The target is an SRPBCC domain-containing protein from Caulobacteraceae: MEGENLKHEIEVRAPAAHAFSVFVDEMSGWWPFAYTVSKDPLAKVVMEPRLGGSWFELTVSGRRIPWGAVAAFTPETHLGLTRTGSDGHPLSNISIWFRPRSAKLTQVELQHQAACAHSIAEDGDPLSQPSAWPAILREYAEAASPTSRALLNA

The starting design is a 63-residue minibinder: SPRAMLERMNEEQLTARLIRLLKQYFDAEGAGAPGARVNRLKRQTFQTQEVLAEKIIASQAAQ

Modelled complex:
């Protein structure tokens, strides 16, 4: 039995190439540590930017905490992620589309399809919380804004 | 450059810097510091994490 399918749409004040690169290449800089598995602000969120790439946390001691893998990768347009539990079972599929609206504006649509209506979420998948994606996407949108870009270059 | 400075540091030095930056970030946020200062601390933290992760991954690949 398939779980809940959630949709979120935000607008990002950036070209699609930039919105995509911030999502993929700068994820550790904007992903809130409250929504990581370790909840350790020292750990880095790593995503290998290619189809089949690994998605995980890396602690300062070198321990890798798996999150899943890149299931679709079309630069500037589409990112697909599978999320798996520590035992390898699928938890969800995540699809993110980047659609230009103008030279400086991109619509970002995220779909989250839970693998099961009752997940083993008691086992600690922070993304199963209803508030998770709204909070995560708010941080992402802020990081991709022109104001944050100027501060990063300073 | 900030990147070049970080690349000269070893893993122990980068970890110590990261811990210090995160403490500064949490203290500044709790004190209601200006948004520009908070954002600068977040950026410095991200840059430090990136270089540290690269060194850790490279070290693991060499084994």
């Amino acid at each position: 039995m398939e779980g809940e399918n959630l949709k979120h749409e935000i607008e990002v004040r950036a070209p699609a190439a930039h919105a995509f690169s911030v999502f993929v290449d700068e994820m550790s800089g904007w992903w809130p540590f409250a929504y990581t598995v370790s909840k350790d602000p020292l750990a880095k969120v790593v995503m290998e930017p290619r189809l089949g790439g690994s998605w995980f946390e890396l602690t300062v001691s070198g321990r890798r905490i798996p999150w899943g893998a890149v299931a679709a990768f079309t630069p500037e347009t589409h990112l697909g992620l599978t999320r798996t539990g520590s035992d390898g079972h699928p938890l969800s599929n995540i699809s993110i589309w980047f659609r230009p609206r103008s030279a400086k504006l991109t619509q970002v649509e995220l779909q989250h399809q839970a693998a099961c209506a009752h997940s083993i979420a008691e086992d600690g998948d922070p993304l199963s919380q209803p508030s998770a994606w709204p909070a995560i996407l708010r941080e992402y949108a802020e990081a991709a804004s022109p104001t944050s870009r100027a501060l990063l270059n300073a | 450059s900030p990147r070049a400075m970080l690349e000269r540091m070893n893993e122990e030095q980068l970890t110590a810097r990261l811990i210090r930056l995160l403490k500064q970030y949490f203290d500044a946020e709790g004190a209601g510091a200006p948004g520009a200062r908070v954002n600068r601390l977040k950026r410095q933290t991200f840059q430090t994490q990136e270089v540290l992760a690269e060194k850790i991954i490279a070290s693991q690949a060499a084994q």

The binder meets the site with its second and third helices. The second lies against the target's Phe33, Pro41, Leu42 and Val60. The third runs from the target's Leu151 and Leu152, past Ser28 and Gly29, to a strand surface bearing Lys44, Leu58 and Arg64. All structures and outcomes described here are computed predictions, plausible but not checked by experiment.

Trial 1 puts arginine in place of Phe46, and the prediction makes it a heavy loser for binding the target. The phenylalanine, on the third helix, rests against the target's Glu26, Ser28 and Gly29, whereas the arginine variant cannot be placed reliably. In this background, a flexible charged chain seems a poor substitute for the ring.

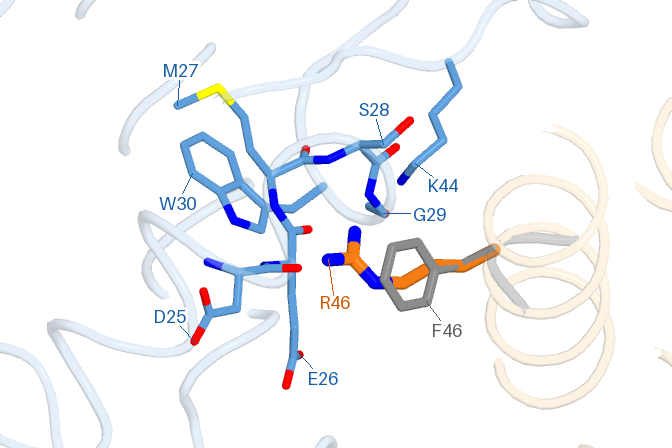
Arginine (orange) in place of Phe46 (gray), overlaid on the earlier pose, with the target's Glu26, Ser28 and Gly29 in blue. Each close-up shows one of several predicted models, with close polar atoms joined by dashes; the text follows the consensus of the predictions, so the two can differ.

With proline in place of Ile19 and asparagine in place of Gln49, the binder of trial 2 is predicted to rank far below the current lead. Ile19 touches the target's Leu42, and Gln49 hydrogen-bonds to its Ser28 and the backbone of Pro41, Leu42 and Ala43. The variant docks differently, with Pro19 against the target's Asn93 and Asn49 at its Leu51 and Phe73 backbone. Proline may distort the second helix and asparagine may lack reach, but their effects are not separated.

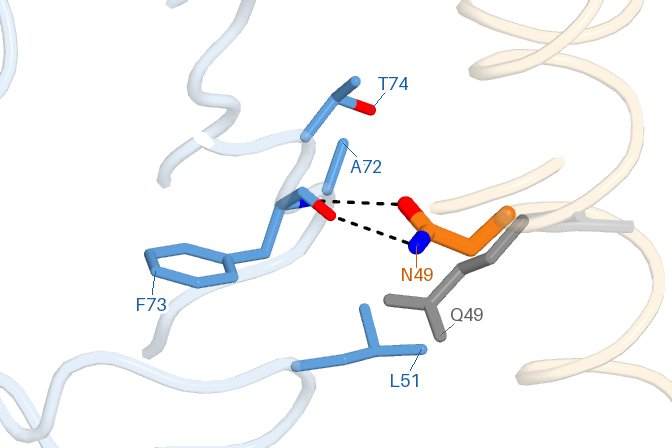
Asparagine in place of Gln49, with the old binder overlaid on the new pose, near the target's Leu51 and Phe73.

In trial 3, with phenylalanine in place of Leu22 and glycine in place of Phe46, predicted affinity stands far below that of the current lead. No dependable complex emerges. A ring may crowd the spot where Leu22 meets the target's Pro41 and Leu42, while glycine removes a contact surface and tends to loosen helices.

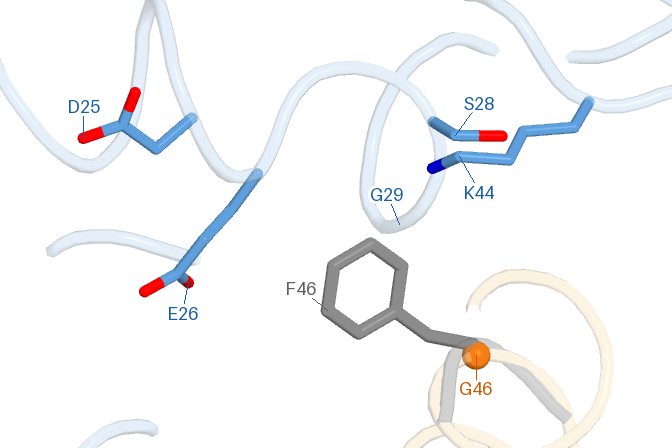
Glycine in place of Phe46, overlaid on the earlier pose, beside the target's Glu26, Ser28 and Gly29.

Trial 4 has arginine in place of Asn39; the binder is predicted to bind the target about as before. This third-helix position trades contact with the target's Leu151 for contact with Thr147, apparently an even exchange. The swap is not kept.

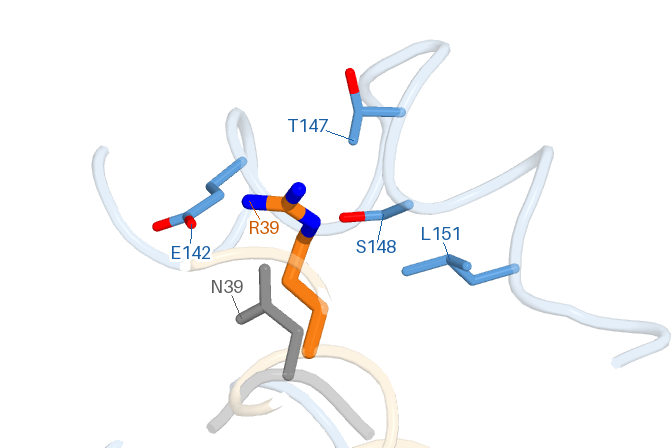
Arginine in place of Asn39, near the target's Thr147 and Leu151.

The trial 5 variant, with arginine in place of Gln49, is predicted to show much weaker binding than the current lead. It finds no settled position on the target. Glutamine's neutral amide can both donate and accept hydrogen bonds, and a larger, charged group probably fits badly between the target's Ser28 and the backbone around Leu42.

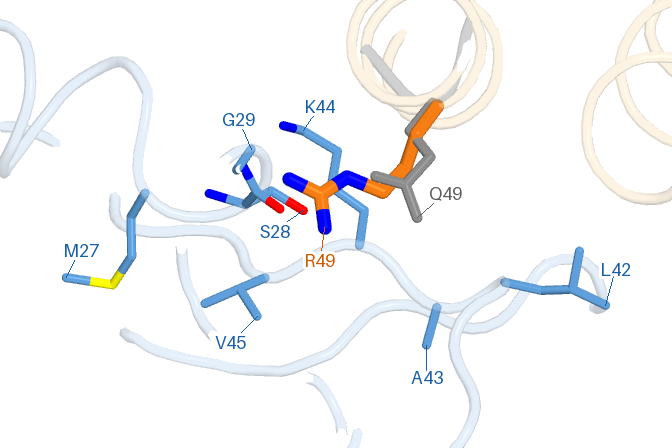
Arginine in place of Gln49, overlaid on the earlier pose, with the target's Ser28, Leu42 and Ala43.

Trial 6 pairs arginine in place of Asn39 with glutamine in place of Glu50, a predicted loser for binding by a wide margin. The docking becomes uncertain. Since the arginine alone is neutral, suspicion falls on Gln50 or on the combination. Glu50 only grazes the target's Lys44, but its negative charge may complement that lysine.

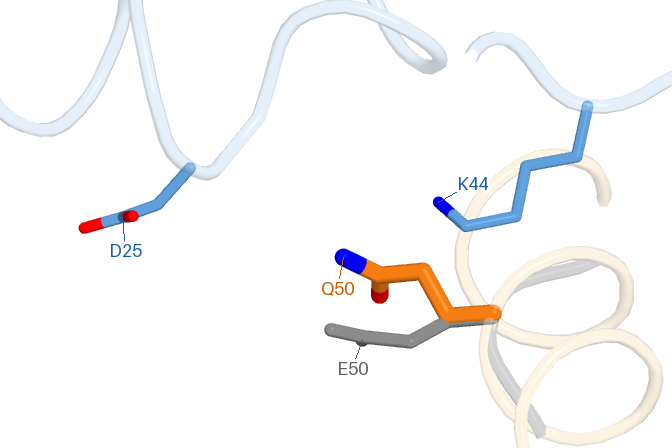
Glutamine in place of Glu50, overlaid on the earlier pose, near the target's Asp25 and Lys44.

With valine in place of Thr45, the binder of trial 7 is expected to rank above the current lead. Neither residue makes lasting contact with the target, although the binder's Gln49 gains a contact with the target's Lys44. The benefit is probably indirect: exchanging a hydroxyl for a methyl group may help seat the third helix. Val45 is carried forward.

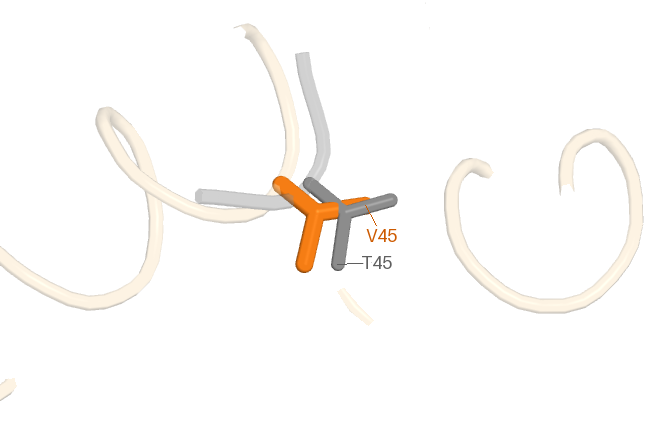
Valine in place of Thr45, with no target residue close enough to be drawn.

Trial 8 puts lysine in place of Ile56, and modelled affinity falls far below that of the current lead. The isoleucine nestles against the target's Leu58 and Val60, a nonpolar patch that probably cannot accommodate a charge. The variant adopts another pose, in which the lysine merely brushes the target's Asp87 and Gly88.

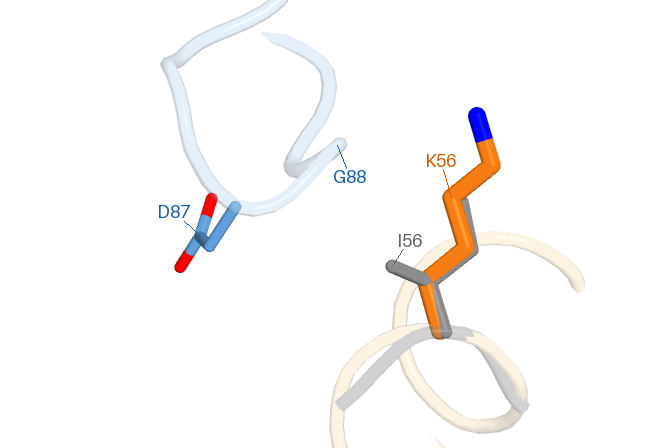
Lysine in place of Ile56, with the old binder overlaid on the new pose, near the target's Asp87 and Gly88.

Trial 9 has leucine in place of both Phe46 and Ala53; the binder is now expected to bind the target far less readily. No credible arrangement is found. Leucine may not reproduce the flat face that Phe46 offers the target's Ser28 and Gly29, or it may be too bulky where Ala53 meets the target's Lys44.

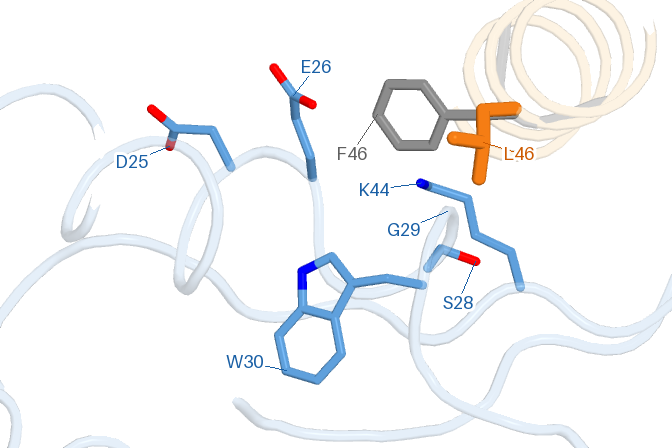
Leucine in place of Phe46, overlaid on the earlier pose, beside the target's Glu26, Ser28 and Gly29.

The trial 10 variant, with leucine in place of Asn39, is predicted to show stronger binding than the current lead. Leucine keeps the contact with the target's Leu151 and adds Ser148. A nonpolar side chain plausibly suits Leu151 better than either asparagine or arginine does, and leucine also favors a helix. Leu39 joins Val45 in the current lead.

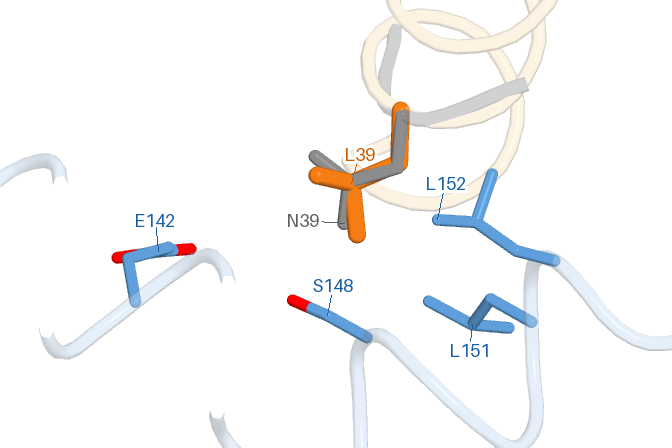
Leucine in place of Asn39, with the target's Ser148, Leu151 and Leu152.

Trial 11 puts arginine in place of both Phe46 and Ser59, and the prediction makes the pair a winner for binding the target. Where the ring lay against the target's Glu26, Ser28 and Gly29, Arg46 hydrogen-bonds to the backbone of Ser28, Gly29, Trp30 and Trp31, and presses against Gly29, Trp30 and Phe33. Its guanidinium group is well suited to backbone carbonyls. Arg59 has no persistent partner on the target.

The pose also shifts. The binder's Tyr25, Lys42 and Val45 close around the target's Phe33, while its Leu18 and Ile19 draw away from the target's Leu42, and its Leu22 from Pro41. The contacts point to Arg46, but neither swap is isolated here, and the same arginine fares badly in trial 1. Its value may therefore depend on Val45, Leu39 or Arg59. Both arginines are carried forward.

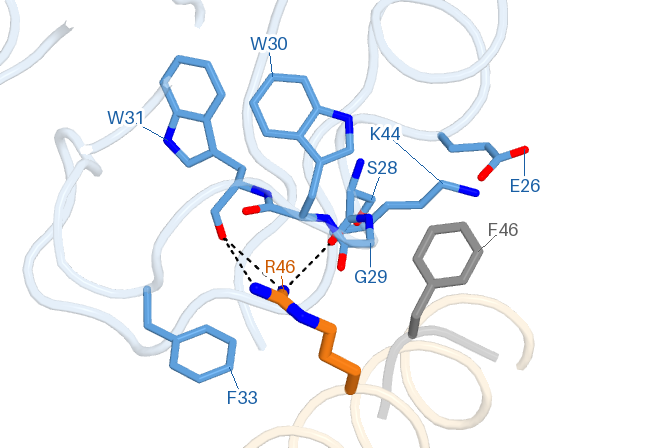
Arginine in place of Phe46, with the target's Ser28, Gly29, Trp30, Trp31 and Phe33.

With phenylalanine in place of Tyr25, the binder of trial 12 is predicted to rank alongside the current lead. Either ring reaches from the second helix to the target's Phe33, suggesting that the hydroxyl contributes little. Tyr25 stays.

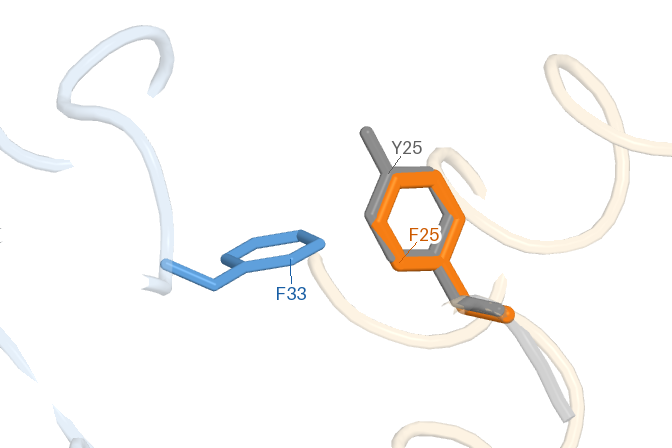
Phenylalanine in place of Tyr25, beside the target's Phe33.

In trial 13, with asparagine in place of Leu18, computed affinity stands far below that of the current lead. Leu18 only skims the target's Leu42 and Val60, and asparagine even gains a hydrogen bond to the Leu42 backbone, so the contacts do not explain the loss. The leucine may be needed for packing between the binder's own helices.

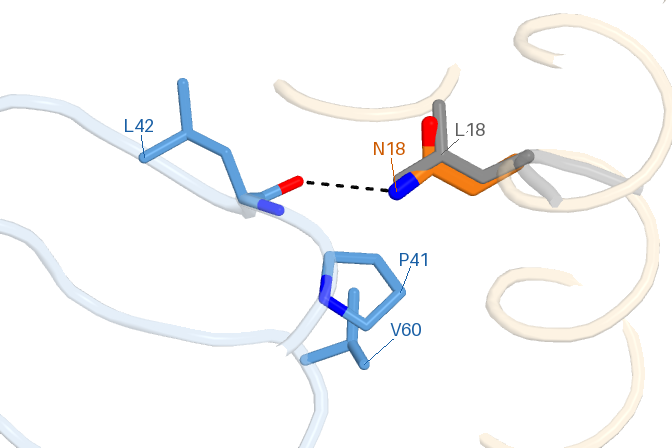
Asparagine in place of Leu18, near the target's Pro41, Leu42 and Val60.

Trial 14 has leucine in place of Ile57; the binder is expected to bind the target much as before. Both isomers lean on the target's Leu58, which seems indifferent to their branching. A new hydrogen bond from the binder's Arg43 to the backbone of the target's Leu151 brings no evident advantage, and Ile57 is retained.

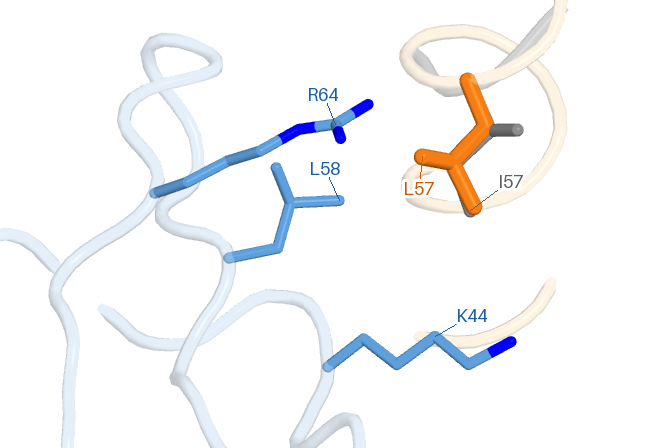
Leucine in place of Ile57, with the target's Lys44, Leu58 and Arg64.

The trial 15 variant, with leucine in place of Ile57 and asparagine in place of Gln60, is predicted to show far weaker binding than the current lead. Its position on the target is unresolved. Because Leu57 alone is tolerated, Asn60 is the likelier cause. Gln60 hydrogen-bonds to the target's Arg64 and the backbone of Gly62, and an amide one methylene shorter may not reach them.

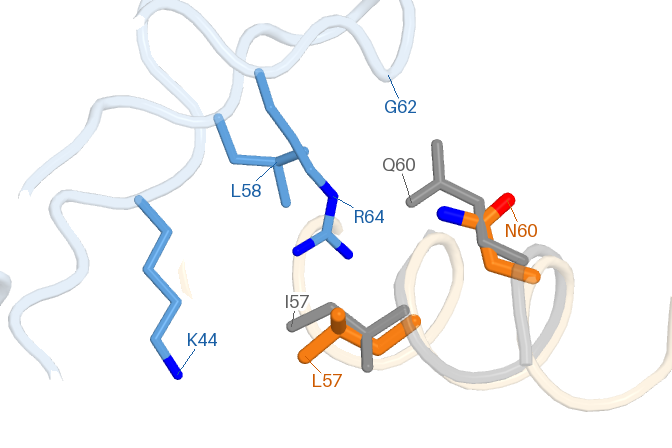
Asparagine in place of Gln60 and leucine in place of Ile57, overlaid on the earlier pose, with the target's Leu58, Gly62 and Arg64.

Trial 16, lysine in place of Arg46, is a predicted loser for binding the target. Lysine keeps the hydrogen bonds to the backbone of the target's Ser28, Gly29 and Trp31 and still touches Gly29 and Phe33, but loses both the bond and the packing with Trp30. Positive charge apparently does only part of the job, with arginine's broad, flat tip engaging more of this segment.

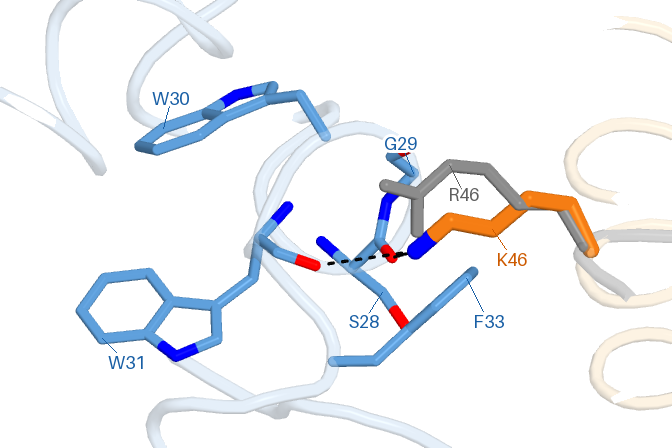
Lysine in place of Arg46, with the target's Ser28, Gly29, Trp30, Trp31 and Phe33.

With asparagine in place of Lys42 and valine in place of Arg43, the binder of trial 17 is expected to rank below the current lead. Lys42 lies along the target's Phe33 and forms a salt bridge with Glu139, whereas asparagine scarcely reaches Gly29. Valine still touches the target's Leu152, but cannot make Arg43's hydrogen bonds to the backbone of Leu152, Asn153 and Ala154. The binder slides back toward the target's Pro41 and Leu42, and its Leu22, Tyr25 and Val45 let go of Phe33. Either shortened side chain could be responsible.

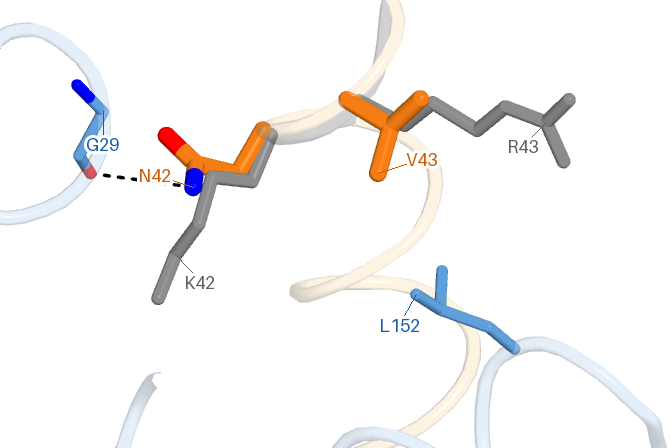
Valine in place of Arg43 and asparagine in place of Lys42, with the old binder overlaid on the new pose, near the target's Gly29 and Leu152.

Trial 18 puts methionine in place of Ile56, and predicted affinity stands far below that of the current lead. Isoleucine's fit against the target's Leu58 and Val60 gives way to an ill-defined complex. As both methionine and lysine fare badly, the patch appears to need a compact, branched shape as well as nonpolar character.

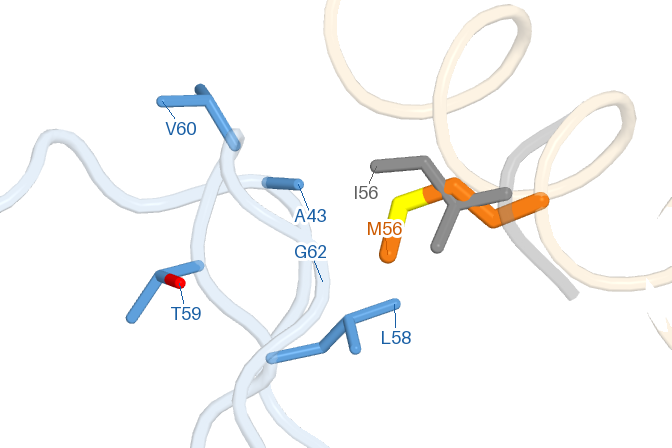
Methionine in place of Ile56, overlaid on the earlier pose, beside the target's Leu58 and Val60.

The best design overall is that of trial 11, which carries Leu39, Val45, Arg46 and Arg59 and is predicted to bind far better than the start: SPRAMLERMNEEQLTARLIRLLKQYFDAEGAGAPGARVLRLKRQVRQTQEVLAEKIIARQAAQ

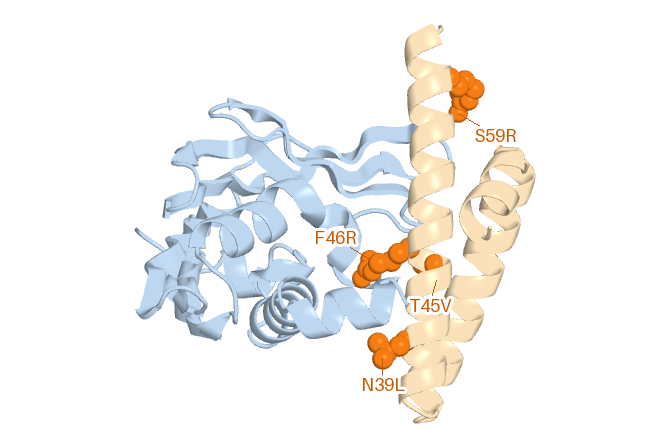
The whole final complex, with the target pale blue, the binder pale orange and the side chains that differ from the start as orange spheres.

The predictions favor a binder that surrounds the target's Phe33 with nonpolar and aromatic side chains, here Leu22, Tyr25, Phe26 and Val45, and reaches exposed target backbone with long polar ones. These are Arg46 for the stretch from Ser28 to Trp31, Arg43 for the C-terminus, Gln49 for Leu42 and Gln60 for Gly62, while the binder's Lys42 pairs with the target's Glu139. Arginine outperforms lysine at binder position 46, but is favored only in the design that also has Leu39, Val45 and Arg59. The target's Leu58 and Val60 are best served by isoleucine at binder position 56, and leucine is preferred at 39. Position 57 also accepts leucine, and 25 accepts phenylalanine.

The predictions argue against lysine or methionine at binder position 56, arginine at 49, and a polar residue such as asparagine at 18, however slight that position's contact looks. On the less direct evidence of paired swaps, they also discourage shortening the side chains at 42, 43, 49 or 60, removing the charge of Glu50, enlarging Leu22 or Ala53, and putting proline or glycine into the interface helices.